Substitutions in an antibody Fv modelled against a FeoA family protein

An arginine on a helix marks one side of the binding site on the target, a FeoA family protein from Desulfosporosinus, while strands and loops form most of the rest. All structures and binding effects here are computed, and none is measured.

Target sequence: MTILPVPLTTLKLGEKSNVVHLDVKGLLRRRILDLGIVPGTALTCIGKAPAGDPIAYLVRDTVIALRSEDASLIYMNSTLL

Starting Fv: VH: QVQLLESGAVLARPGTSVKISCKASGFTISRSLIHWVKQRPGQGLEWIGGNVQGENFKMYDPKFQGRVTITADTSTSTVFMELSSLRSEDTAVYYCARGKGTDLAYWGQGTLVTVSS VL: DIQMTQSPSSLSASVGDRVTITCKASQDINHTLSWYQQKPEKAPKSLIYYADSLADGVPSRFSGSGSGTDYTLTISSLQPEDFATYYCLQTRSLPRTFGGGTKVEIK

Binder residues carry the prefix H: (heavy chain) or L: (light chain), and target residues have none. Numbering is sequential along each chain. At the start, that arginine, R31, forms a salt bridge with H:E55. The heavy chain covers I46–A49 and T62–A65, and the light chain reaches K12–E15. Each trial modifies the baseline, the best design so far, and is compared with it.

Trial 1. With H:T102I, predicted affinity is higher. The CDR-H3 threonine rests against I46, whereas the isoleucine lies against G14, and L:Y50 gains a hydrogen bond to the G14 backbone. Glycine leaves the strand surface uncovered, which may suit a larger nonpolar side chain. This design becomes the baseline.

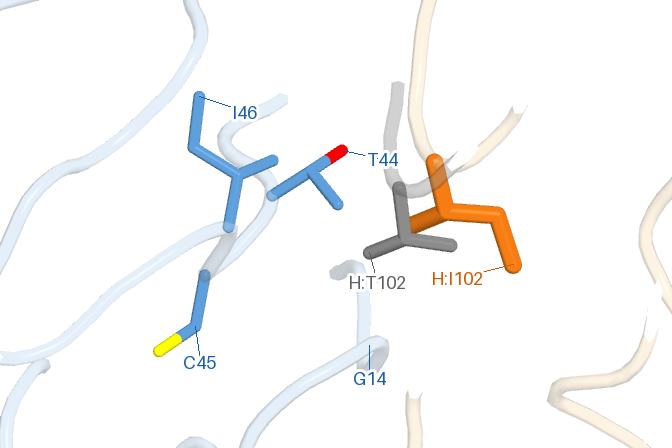
H:T102I near G14 and I46, with the old side chain in gray, the new one in orange and target residues in blue. Each close-up shows one of several predicted models, with close polar atoms joined by dashes; a bond that most other predictions lack is treated as absent in the text.

Trial 2. L:R92A leaves predicted binding about the same. The CDR-L3 arginine forms a salt bridge with E15 but also leans on the positively charged K12. Alanine gives up both and only grazes L13, so the lost attraction and the relieved repulsion may cancel. The baseline keeps arginine.

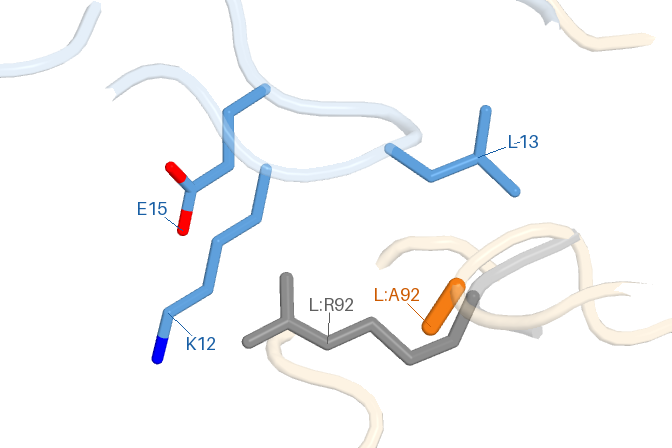
L:R92A beside K12, L13 and E15.

Trial 3. L:L94W comes out far behind in the prediction. The CDR-L3 leucine sits against L13 and K48. The tryptophan variant cannot be placed reliably on the target, so its contacts are unknown, though the ring may be too large for this space. Leucine stays.

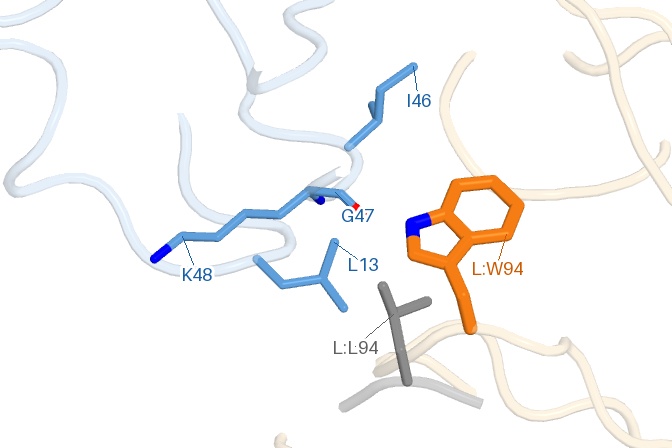
L:L94W with L13, I46, G47 and K48.

Trial 4. H:G101L is level with the baseline by the score. Glycine and leucine alike make only marginal contact with I46 and L58 from this CDR-H3 position. The added nonpolar bulk apparently finds little surface to cover, and it is not kept.

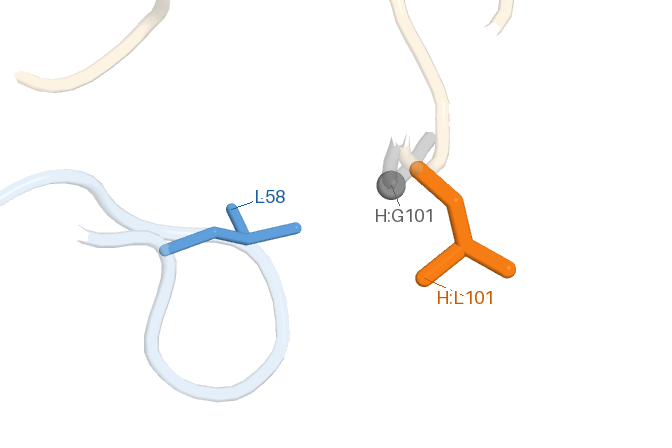
H:G101L near L58.

Trial 5. Predicted affinity is essentially unchanged by H:R31N. The CDR-H1 arginine touches L35 and T62 and hydrogen-bonds to V63, but lies close to the like charge of target R31. Asparagine removes that repulsion while losing L35 and a hydrogen bond to the V63 backbone. The T62 contact and the backbone-to-backbone bond with V63 survive, suggesting that the main chain matters most here. The baseline stands.

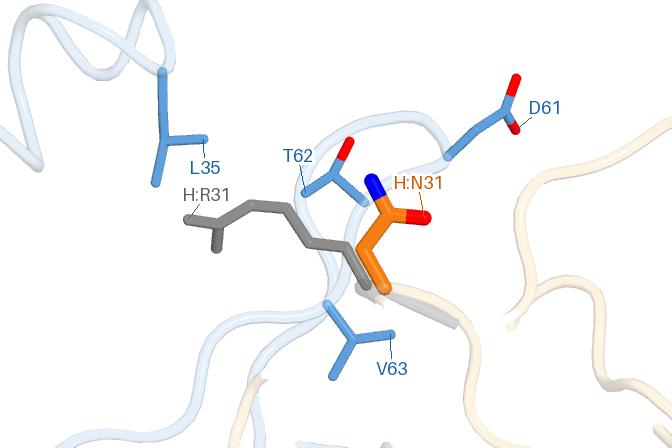
H:R31N with L35, T62 and V63.

Trial 6. H:S32K makes predicted binding stronger. The CDR-H1 serine scarcely reaches V63, while the longer lysine lies against D61 in a target loop. Opposite charges plausibly help, although no salt bridge appears. The gain comes despite the loss of hydrogen bonds from H:R31 to the V63 backbone and from H:R98 to the D61 backbone, and of the nonpolar contact of H:E55 with A65. The lysine is carried forward.

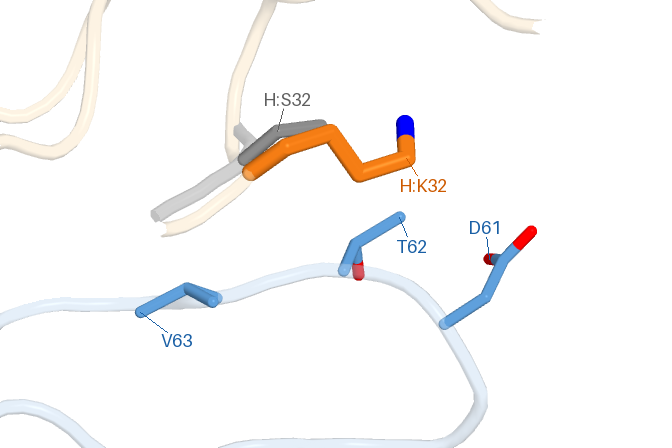
H:S32K alongside D61, T62 and V63.

Trial 7. L:L94E draws even with the baseline in the prediction. Glutamate keeps leucine's contact with L13 but loses K48, despite its complementary charge. Elsewhere H:F57 gains I55, while H:M59 leaves G47 and L:T32 leaves G14. The position appears to tolerate a flexible acid, but the baseline is unchanged.

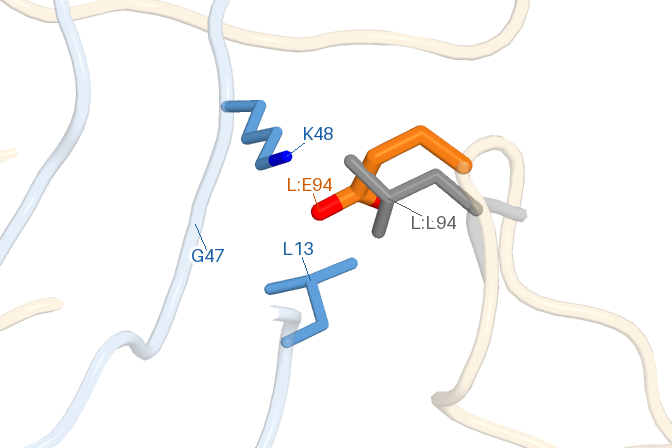
L:L94E with L13, G47 and K48.

Trial 8. With H:R31K, predicted binding is about as strong as before. Lysine no longer touches L35 or T62 or sits close to target R31, and only the backbone-to-backbone bond with V63 remains. As with asparagine, the side chain seems to matter little on balance. Arginine is retained.

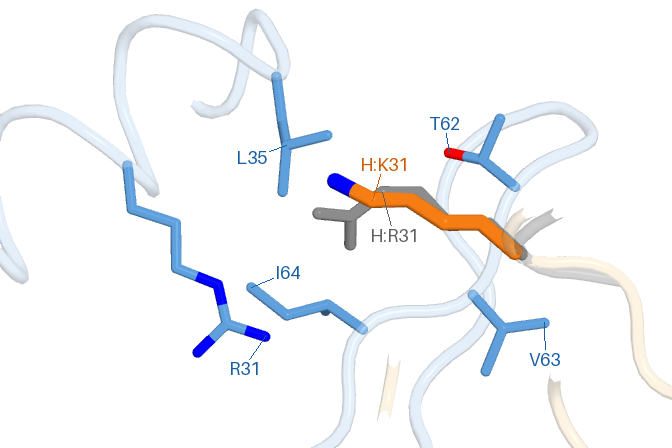
H:R31K near target R31, L35, T62 and V63.

Trial 9. L:L94F is far inferior by the score. The ring meets G47 in place of leucine's partners, L13 and K48. H:M59 gains P50, H:I102 gains I46 and L:R92 gains L13, but H:R31 loses T62, H:L33 loses I46 and H:F57 loses P54. Together with the tryptophan result, this suggests that a rigid aromatic group here disturbs the fit of both chains. It is discarded.

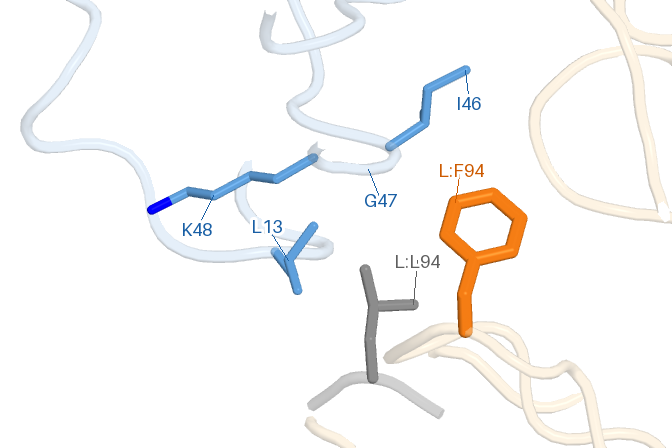
L:L94F with L13, I46, G47 and K48.

Trial 10. For H:F57V/L:T32Y, predicted affinity is much lower. The CDR-H2 phenylalanine spreads over G47, K48, A49, P54, A56 and A65, of which valine reaches only K48 and A56. In CDR-L1, tyrosine keeps threonine's contact with G14 and adds E15 and a hydrogen bond to the G14 backbone, while L:Y50 loses its own bond there. Loss of the broad aromatic contact is a plausible cause, but the substitutions are not separated. Neither is kept.

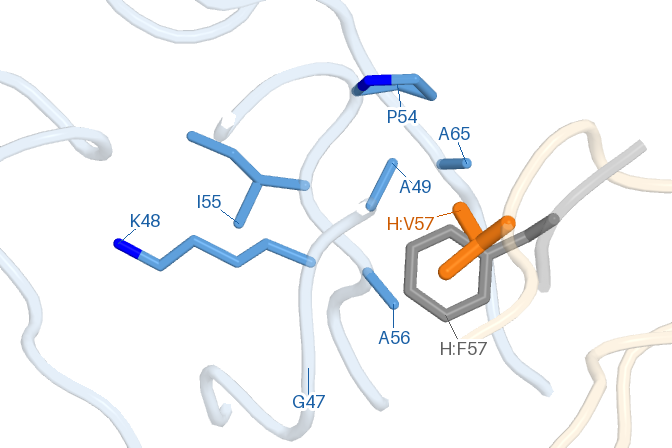
H:F57V, one substitution of the pair, with G47, K48, A49, P54, A56 and A65.

Trial 11. Predicted binding is much weaker with H:E55P/L:T32M. The CDR-H2 glutamate pairs with target R31, touches I64 and hydrogen-bonds to the A65 backbone. Proline, uncharged and conformationally restricted, merely rests against A65. Methionine contacts G14 as threonine does. The contacts point toward the lost glutamate, although the methionine may share responsibility. Both are dropped.

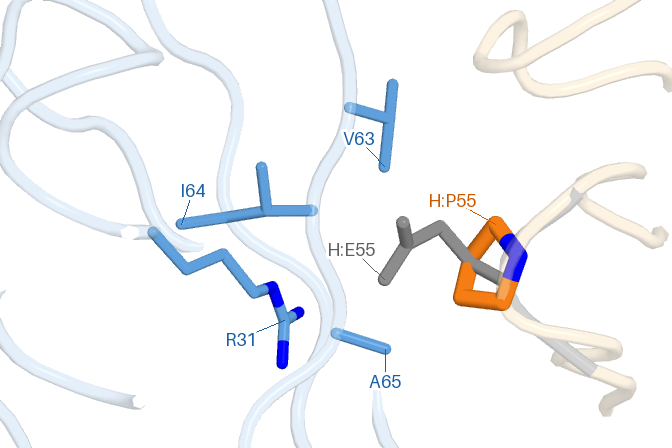
H:E55P, one substitution of the pair, with target R31, I64 and A65.

Trial 12. H:K58E makes no clear difference to predicted affinity. Either side chain at this CDR-H2 position only brushes A49 and P50, and the variant also shows H:I102 against G14. The charge reversal probably lies too far from the target to matter, and lysine stays.

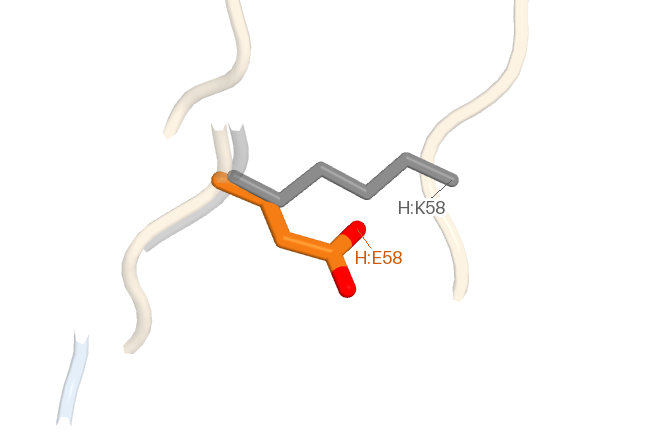
H:K58E, with no target residue close enough to be drawn.

Trial 13. L:T32V/L:L94E comes out ahead in the prediction. Valine keeps the G14 contact with a nonpolar side chain of threonine's shape. Glutamate holds both L13 and K48, as leucine does, and adds a hydrogen bond to the K48 backbone. H:I102 now touches both G14 and I46, and H:F57 gains I55, while H:M59 loses G47. L:L94E alone is neutral on the same baseline in trial 7, so the gain may come from valine or from the combination. The pair enters the baseline.

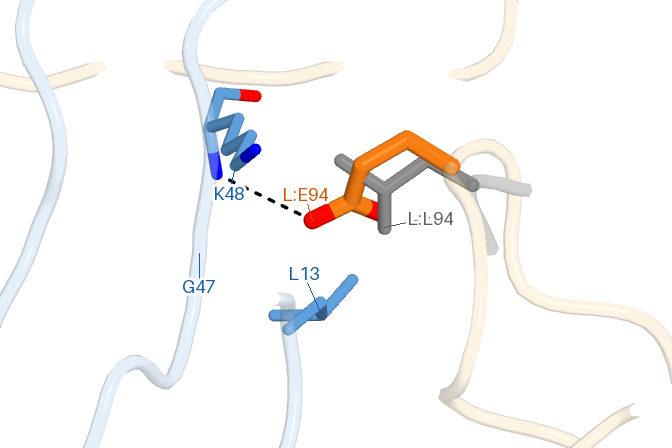
L:L94E, one substitution of the pair, with L13, G47 and K48.

Trial 14. With H:F57K, predicted affinity is far lower. Phenylalanine covers G47–A49, P54–A56 and A65, whereas lysine only touches P54 and hydrogen-bonds to its backbone. H:R31 also moves away from L35 and target R31. A narrow, charged side chain seems a poor replacement for a flat ring on this largely nonpolar patch. This single substitution isolates the importance of the phenylalanine, which stays.

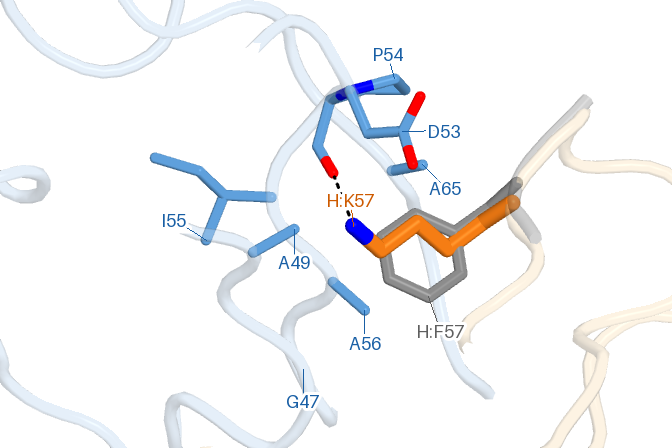
H:F57K with G47, A49, P54, I55, A56 and A65.

Trial 15. H:R31N, now on the updated baseline, again leaves predicted binding about the same. Asparagine trades nonpolar contacts with L35 and V63 for one with T62, avoids the like charge of target R31 and adds a hydrogen bond to the V63 backbone. The backbone-to-backbone bond persists, as in every variant at this position. The substitution is not adopted.

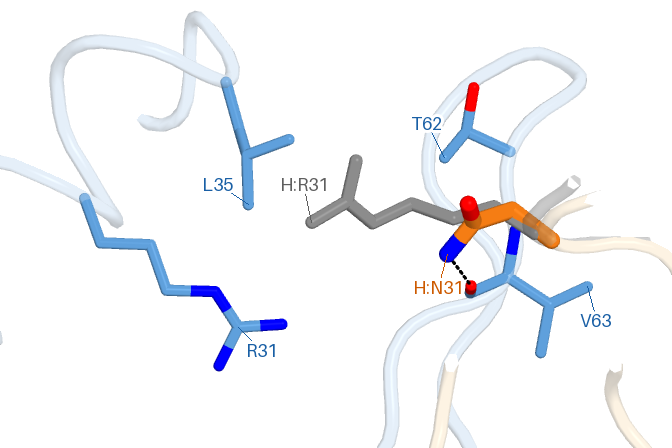
H:R31N near target R31, L35, T62 and V63.

Trial 16. L:T91I is neither superior nor inferior by the score. The CDR-L3 threonine rests against L13, but the larger isoleucine only grazes it, and H:I102 loses G14. The contacts do not explain why these losses carry no clear cost. Threonine remains.

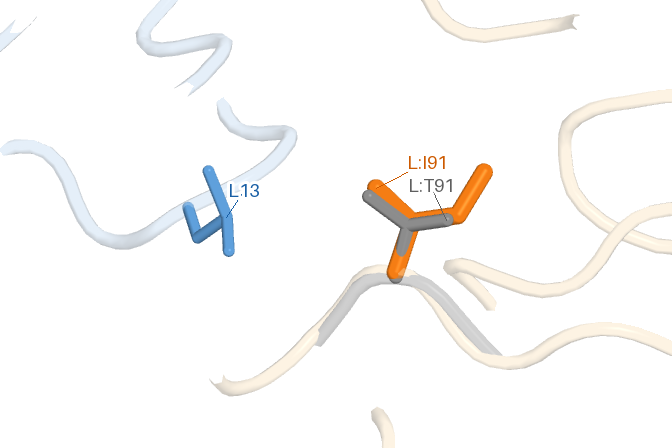
L:T91I beside L13.

The best design overall is that of trial 13, carrying H:S32K/H:T102I/L:T32V/L:L94E. Its predicted binding is far stronger than that of the starting Fv, and its interface is modelled with confidence.

Final Fv: VH: QVQLLESGAVLARPGTSVKISCKASGFTISRKLIHWVKQRPGQGLEWIGGNVQGENFKMYDPKFQGRVTITADTSTSTVFMELSSLRSEDTAVYYCARGKGIDLAYWGQGTLVTVSS VL: DIQMTQSPSSLSASVGDRVTITCKASQDINHVLSWYQQKPEKAPKSLIYYADSLADGVPSRFSGSGSGTDYTLTISSLQPEDFATYYCLQTRSEPRTFGGGTKVEIK

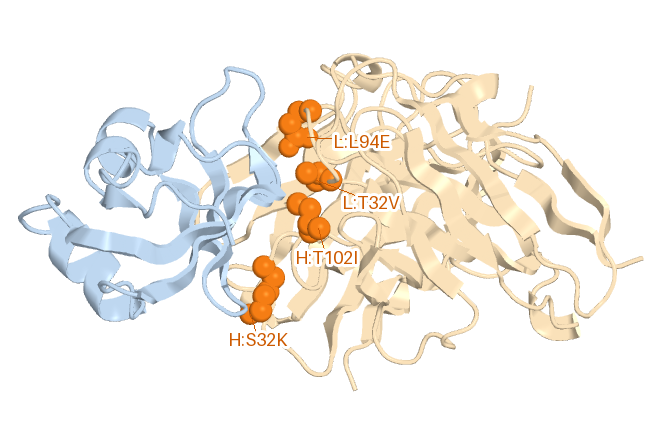
The whole final complex, with the target in pale blue, the binder in pale orange and side chains that differ from the start as orange spheres.

The predictions favor a binder that lays an aromatic ring, H:F57, across G47–A49, P54–A56 and A65. They also favor keeping an acid at H:E55 to meet target R31 and the A65 backbone, though the evidence there comes from a paired substitution. Lysine suits H:32, opposite D61, and isoleucine suits H:102, over G14 and I46. On the light chain, the preferred combination is a small nonpolar valine at L:32 against G14 with a flexible glutamate at L:94 between L13 and K48. Hydrogen bonds to the target backbone at G14, I46 and V63, from L:Y50, L:R96 and the H:31 main chain, support this arrangement.

The side chains tried at H:31, H:58, H:101, L:91 and L:92 make little predicted difference. The changes to avoid are aromatic rings at L:94 and replacement of the H:57 ring with lysine, along with the pairs H:F57V/L:T32Y and H:E55P/L:T32M.